User: The target is a DUF721 domain-containing protein from Methylobacteriaceae, possibly just one domain of it: MTPAEIEAKVRGAHAEALGNRLMQRRRSSRIDDLVRDARLYGREAGADFARTHLGRLVDEAVGVAGCREGALELALHGSGHAALEGLAQALRDLTGLEVEVDGTTVRLSWA

The starting binder is this nanobody: EVQLVESGGGVVQPGGSLRLSCVASRIILRNHATAWYRQTPGNQRDWLATILIIGIPLYADSVKGRFTVSRDNAKNTVYLQMNSLRPEDTALYYCRDLKDNYWGQGTLVTVSS

Predicted structure:
Amino acid sequence: MTPAEIEAKVRGAHAEALGNRLMQRRRSSRIDDLVRDARLYGREAGADFARTHLGRLVDEAVGVAGCREGALELALHGSGHAALEGLAQALRDLTGLEVEVDGTTVRLSWA
Amino acid sequence: EVQLVESGGGVVQPGGSLRLSCVASRIILRNHATAWYRQTPGNQRDWLATILIIGIPLYADSVKGRFTVSRDNAKNTVYLQMNSLRPEDTALYYCRDLKDNYWGQGTLVTVSS
Repeated sequence: MTPAEIEAKVRGAHAEALGNRLMQRRRSSRIDDLVRDARLYGREAGADFARTHLGRLVDEAVGVAGCREGALELALHGSGHAALEGLAQALRDLTGLEVEVDGTTVRLSWA
Repeated sequence: EVQLVESGGGVVQPGGSLRLSCVASRIILRNHATAWYRQTPGNQRDWLATILIIGIPLYADSVKGRFTVSRDNAKNTVYLQMNSLRPEDTALYYCRDLKDNYWGQGTLVTVSS
């Protein structure tokens, strides 16, 4: 998936969420489950997870920012460190945000 | 050398509007997340808004609904549209490139009757 295709998907999901706030928030709770249950090994698995779920991750960041939060933390306790680094780098490339790996947590910050 | 230059600040009455610009040289803002901050004397810089590479904006609660961040890729410029300005919006406003952590020099906004 090219960056342009990823952008189009994320923008479409965002626009739809603004028109369907209740439905969008139900989708947001699903990203928490996906992150918790993720079993990612190797740098490419982490990067692929970022690309696959970018729209949901951005929607979560929008919701968290509305609650005066400056960051979003993703707890990937079941995944390998190389995968967390691949996820973090892909998120930096796709969003332009600061992204850090701390233990089993990936933290995106925009403030 | 990378430079970010803010402009558009000035004196405006309460309820008024201003549009700030952040023009970049030697980086392409479409490939960077850009954020706006403000600072009053004696205080830390407060985050206001961020526009992602993918063009989606994030806002602090204090300005949501009044401020809008946008990007014009053709002009390599990020804007902050400020509406319904209040005296407490008086501050020095900065843009920041989040990818490489460059800051502009700031533009002053004064809201007074």

What is the site like?

Model: On the target, it takes in helical residues L54, V58, A61, V62, A65 to C67 and R92 to T95, strand residues E98 and S109, and loop residues R68, G96, L97, W110 and A111. Numbering runs sequentially along each chain, without an antibody scheme. Every structure and outcome here comes from computation, and none from an assay.

User: What's L52N, in the binder's CDR2, likely to do to binding?

Model: Likely diminish it. The replacement trades a hydrophobic side chain for a polar amide of similar size. Neither the starting design nor the mutant has a reliable modelled placement on the target, so no particular contact can be blamed.

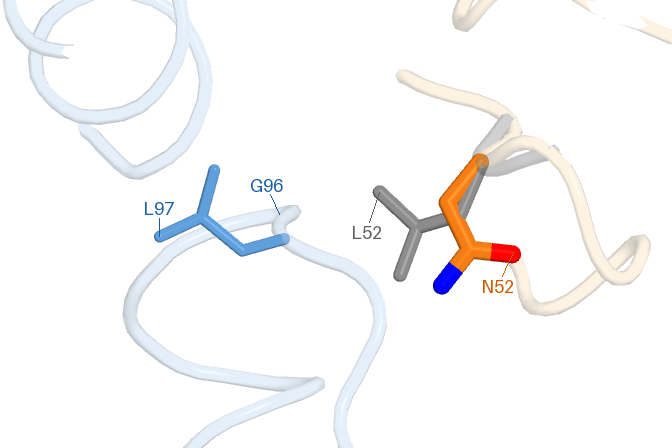
L52N near target G96 and L97, with the old side chain gray, the new one orange and the target's residues blue. Here and below, any dashes link polar atoms that lie close in one sampled model; only those that persist from model to model count as bonds in the text.

User: Does I54L, also in CDR2, improve recognition of the target?

Model: No, predicted recognition worsens. Leucine is as hydrophobic as isoleucine but branches farther from the backbone. With both placements uncertain, it is unclear why that matters.

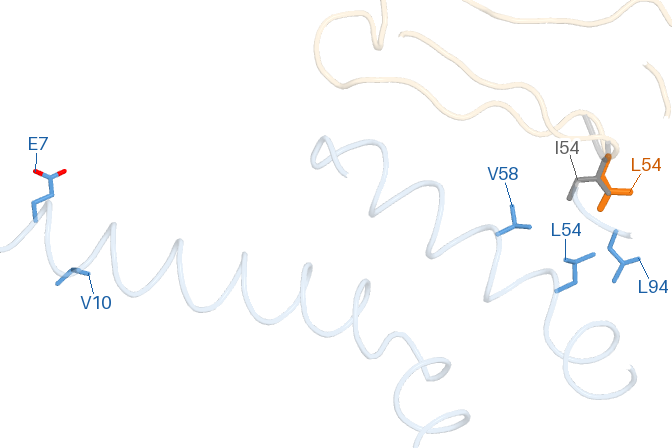
I54L with target E7, V10, L54, V58 and L94.

User: If the CDR2 mutant L58F were made, would it lose grip on the target?

Model: Yes, its grip is expected to loosen. Phenylalanine is larger and more rigid than leucine, but there is no dependable pose in which to judge its fit.

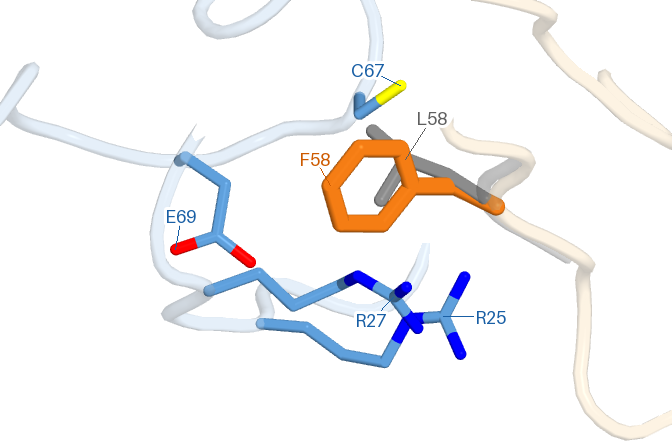
L58F with target R25, R27, C67 and E69.

User: What's R96Y, in CDR3, likely to do?

Model: Likely weaken binding. It exchanges a flexible, positive side chain for a neutral aromatic one. The docking remains uncertain, leaving the cause open.

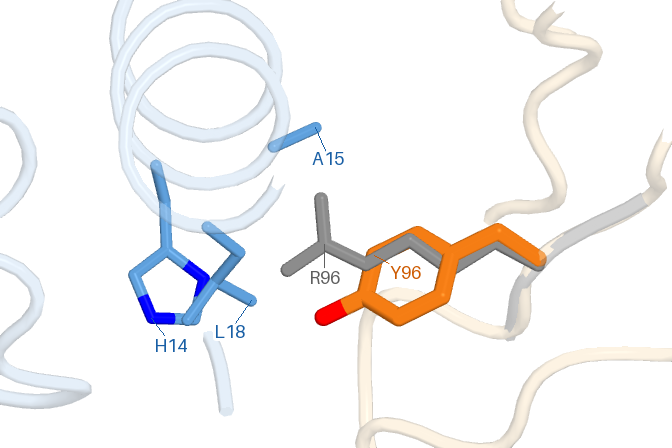
R96Y with target H14, A15 and L18.

User: Does A33L, in CDR1, confer better recognition?

Model: No, recognition is predicted to decline. Leucine adds hydrophobic bulk where there was only a methyl group, and again no trustworthy contacts explain the result.

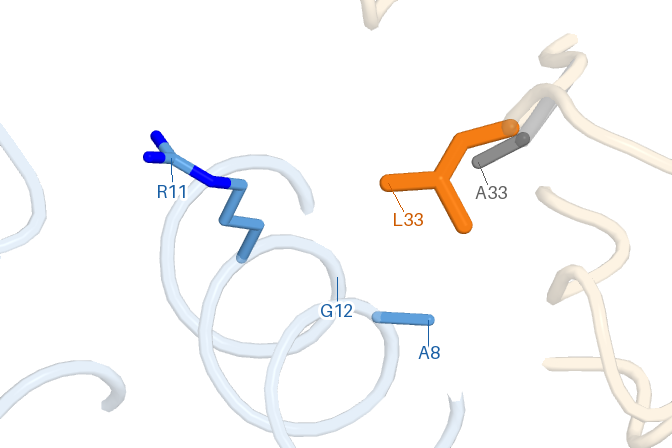
A33L with target A8, R11 and G12.

User: Would I53Q, in CDR2, cost the binder grip?

Model: Yes, the modelled grip loosens. Glutamine makes this hydrophobic position polar, though neither version settles convincingly on the target. The starting sequence remains the best design so far.

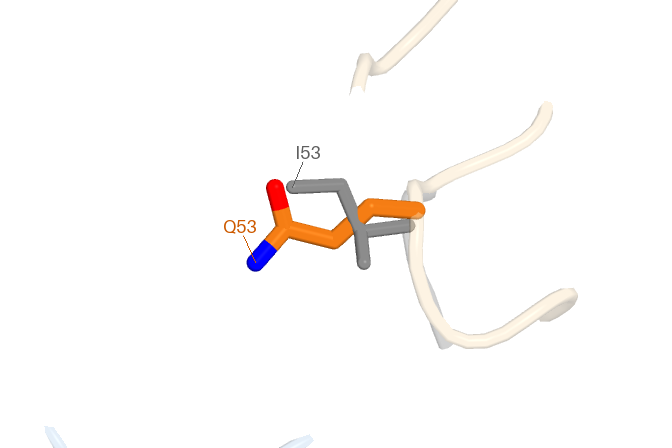
I53Q, with no target residue close enough to be drawn.

User: What's Y59R, in CDR2, likely to do to binding?

Model: Likely enhance it, and this mutant becomes the best design so far. The nanobody now has a credible pose. Its R59 only grazes target A65 and G66, which hardly accounts for the gain, so the effect may be indirect. In this pose, binder L52, I53 and L58 rest against the target, and binder R96 forms a salt bridge with target E98.

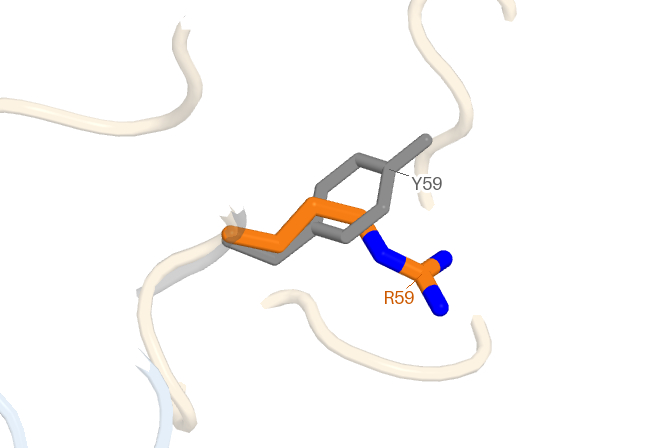
Y59R, with no target residue near enough to show.

User: With Y59R in place, does L58F improve recognition?

Model: No, predicted recognition worsens here too. Binder L58 nestles against target A61, V62 and W110, whereas the phenylalanine mutant has no reliable pose. That hydrophobic patch probably suits the size and shape of leucine better than a rigid ring.

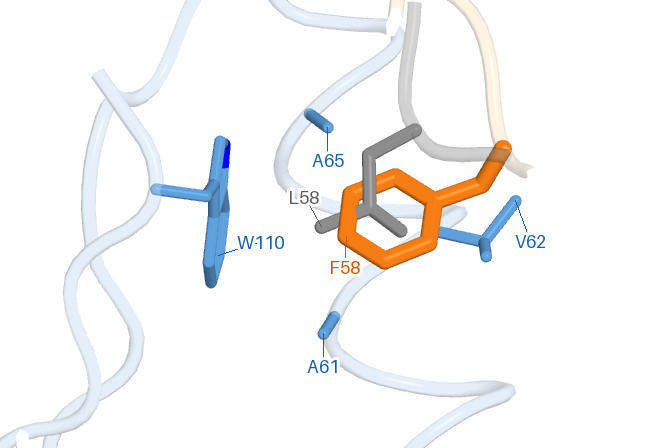
L58F with target A61, V62, A65 and W110.

User: If I53V were made instead, would the binder lose grip?

Model: No, its predicted grip stays about the same, and the replacement is not kept. Binder I53 lies against target T95 and G96 and makes a backbone-to-backbone hydrogen bond with T95. Valine preserves that bond and lies against target L94 and T95, while binder Y37 loses its contact with target A111. Either branched hydrophobic residue seems able to support the backbone pairing.

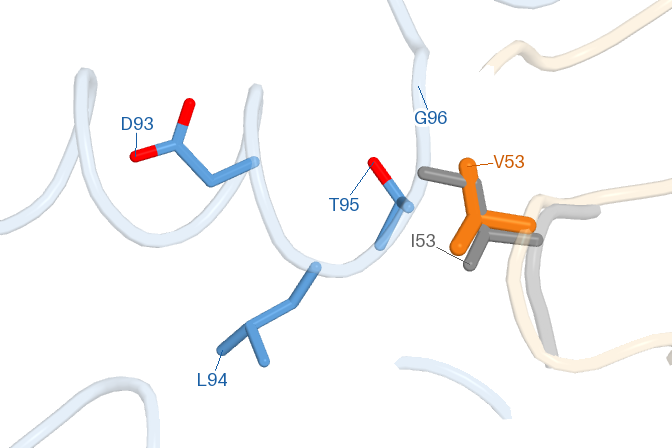
I53V with target D93, L94, T95 and G96.

User: What's L52G likely to do?

Model: Likely diminish binding severely. In the best design so far, binder L52 sits against target V58, T95 and L97. Glycine removes that side chain altogether, and the mutant no longer docks convincingly. Lost hydrophobic packing is a plausible cause, perhaps along with a floppier loop. The earlier setback with asparagine also fits a need for a nonpolar side chain.

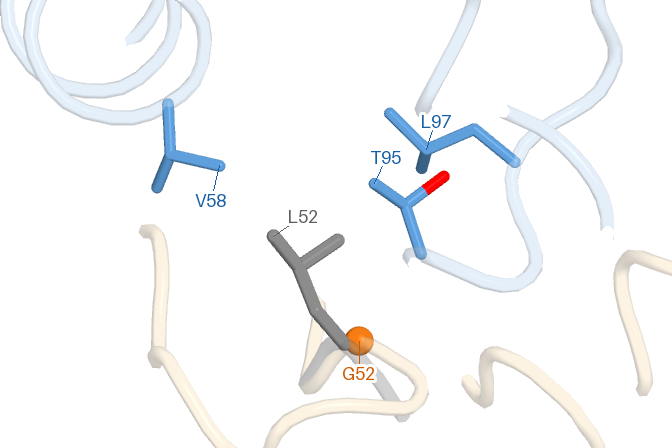
L52G with target V58, T95 and L97.

User: Does I53E confer improved recognition?

Model: No, predicted recognition is far worse. Isoleucine's packing on target T95 and G96 and its backbone hydrogen bond give way to an uncertain pose. Glutamate may be costly to bury there, particularly near the acidic target D93. Since neutral glutamine also fared worse and valine was tolerated, the position appears to prefer a branched hydrophobic residue.

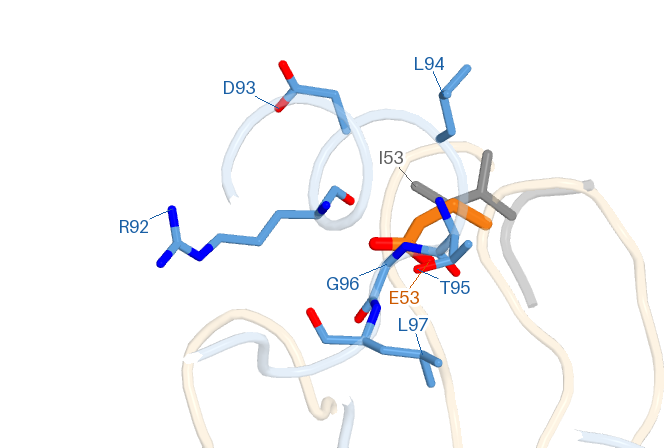
I53E with the target stretch from R92 to L97.

User: Would the CDR3 mutant L98R lose grip on the target?

Model: No, its grip is expected to tighten, and L98R joins Y59R in the best design so far. Binder L98 simply leans on target W110. Arginine keeps that contact and adds a salt bridge with target E98 and hydrogen bonds to the backbone of target S109 and A111. Binder R96 gives up its own bridge to target E98, so the acid changes partners. The gain may come from one long side chain combining packing, charge pairing and hydrogen bonding.

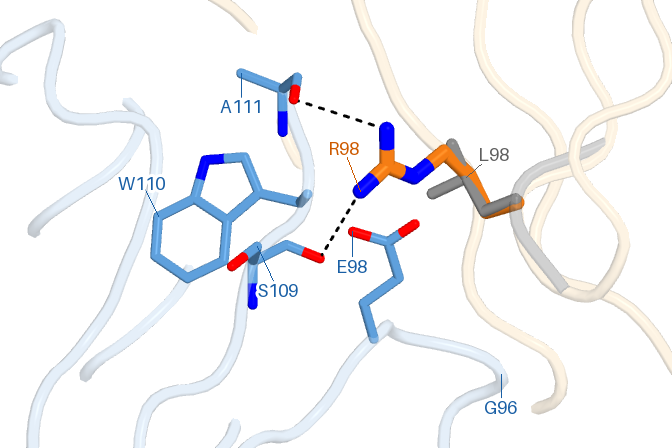
L98R with target G96, E98, S109, W110 and A111.

User: What's T50Y, in CDR2, likely to do to binding?

Model: Likely diminish it greatly. Binder T50 touches target W110 and hydrogen-bonds to its backbone. Tyrosine reaches target L97 and W110 but loses that bond. Binder W47 also loses its hydrogen bond to the same target residue, and binder Y37 and I53 lose contact with target A111 and L94, respectively. A new salt bridge between binder D61 and target R68 does not compensate. The bulky ring probably pushes a close-fitting interface out of position.

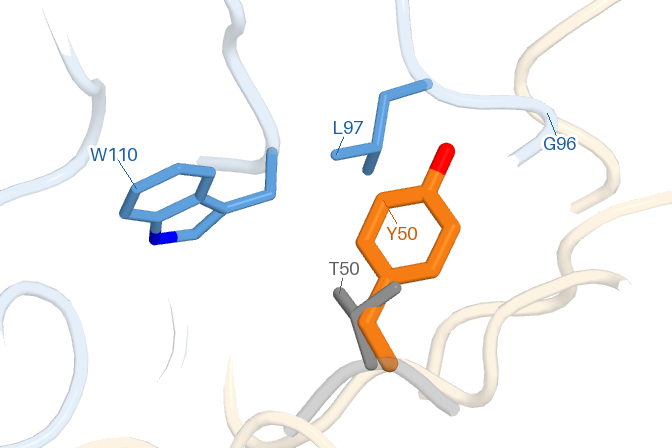
T50Y with target G96, L97 and W110.

User: Does R98K improve recognition?

Model: No, predicted recognition is essentially unaffected, so arginine stays. Lysine retains the salt bridge with target E98, the packing on target W110 and the hydrogen bond to the backbone of target A111. It drops the bond to target S109, which therefore seems dispensable. What appears to count is a long side chain with a positive tip.

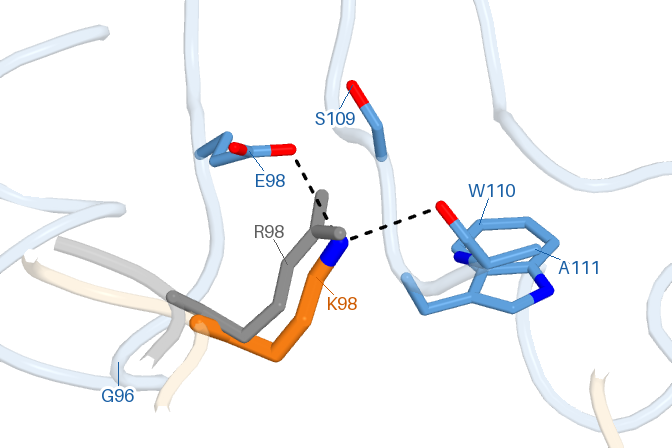
R98K with target G96, E98, S109, W110 and A111.

User: If H32R were made in CDR1, would the grip suffer?

Model: No, the modelled grip tightens, and H32R is carried forward with Y59R and L98R. Neither histidine nor arginine makes a persistent contact with the target here, so the contacts don't explain the improvement. An effect on loop shape or overall charge is possible.

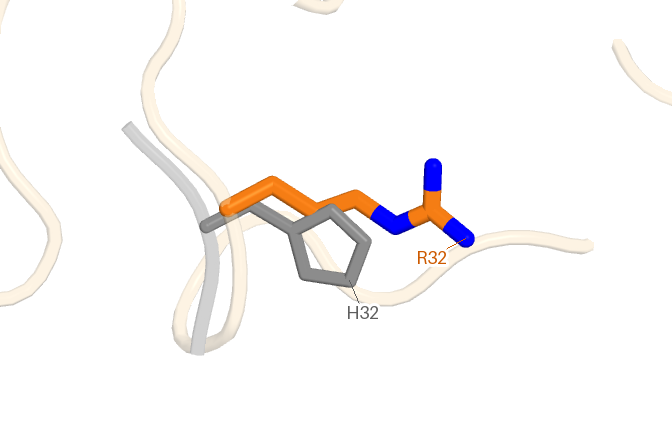
H32R, with no target residue close enough to be drawn.

User: What's G55Q, in CDR2, likely to do to binding?

Model: Likely enhance it, so this replacement is kept as well. Neither glycine nor glutamine touches the target consistently, and binder L52 actually loses its contact with target V58. Glutamine allows fewer backbone conformations than glycine and might steady the loop, but the contacts offer no explanation.

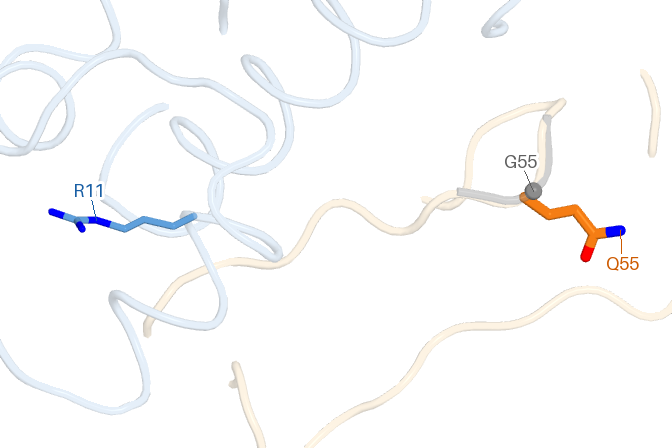
G55Q with target R11.

User: Which design comes out best overall?

Model: The one carrying H32R+G55Q+Y59R+L98R: EVQLVESGGGVVQPGGSLRLSCVASRIILRNRATAWYRQTPGNQRDWLATILIIQIPLRADSVKGRFTVSRDNAKNTVYLQMNSLRPEDTALYYCRDRKDNYWGQGTLVTVSS

It is predicted to bind far better than the starting nanobody, and its modelled interface is well defined.

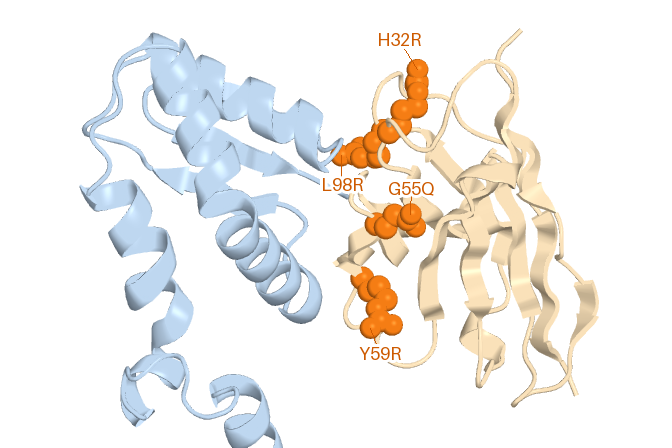
The whole final complex, with the target pale blue, the binder pale orange and the side chains that differ from the start as orange spheres.

User: What does this target want from a binder?

Model: The predictions favor hydrophobic packing from CDR2, backed by hydrogen bonds to the target's backbone. Binder L52 covers target T95 and L97, binder I56 meets target V58, and binder L58 fits against target A61, V62 and W110. Binder position 53 pairs with the backbone of target T95 and does about equally well with isoleucine or valine.

Target W110 is the hub. Binder W47 and T50 both pack against it and hydrogen-bond to its backbone, and position 50 appears to need a small side chain capable of that bond. Binder position 98 favors arginine or lysine, which can lie along target W110 while pairing with target E98. Around this core, binder A33 touches target G96, binder Y37 and W47 touch target A111, and binder D61 touches target G66.

The predictions also favor binder R32, Q55 and R59, although direct contacts do not account for their benefit. They argue against glycine or asparagine at binder position 52, glutamine or glutamate at 53, and the larger rings of tyrosine at 50 and phenylalanine at 58. A33L, I54L and R96Y also look unfavorable, but that evidence comes only from designs whose placement on the target is uncertain.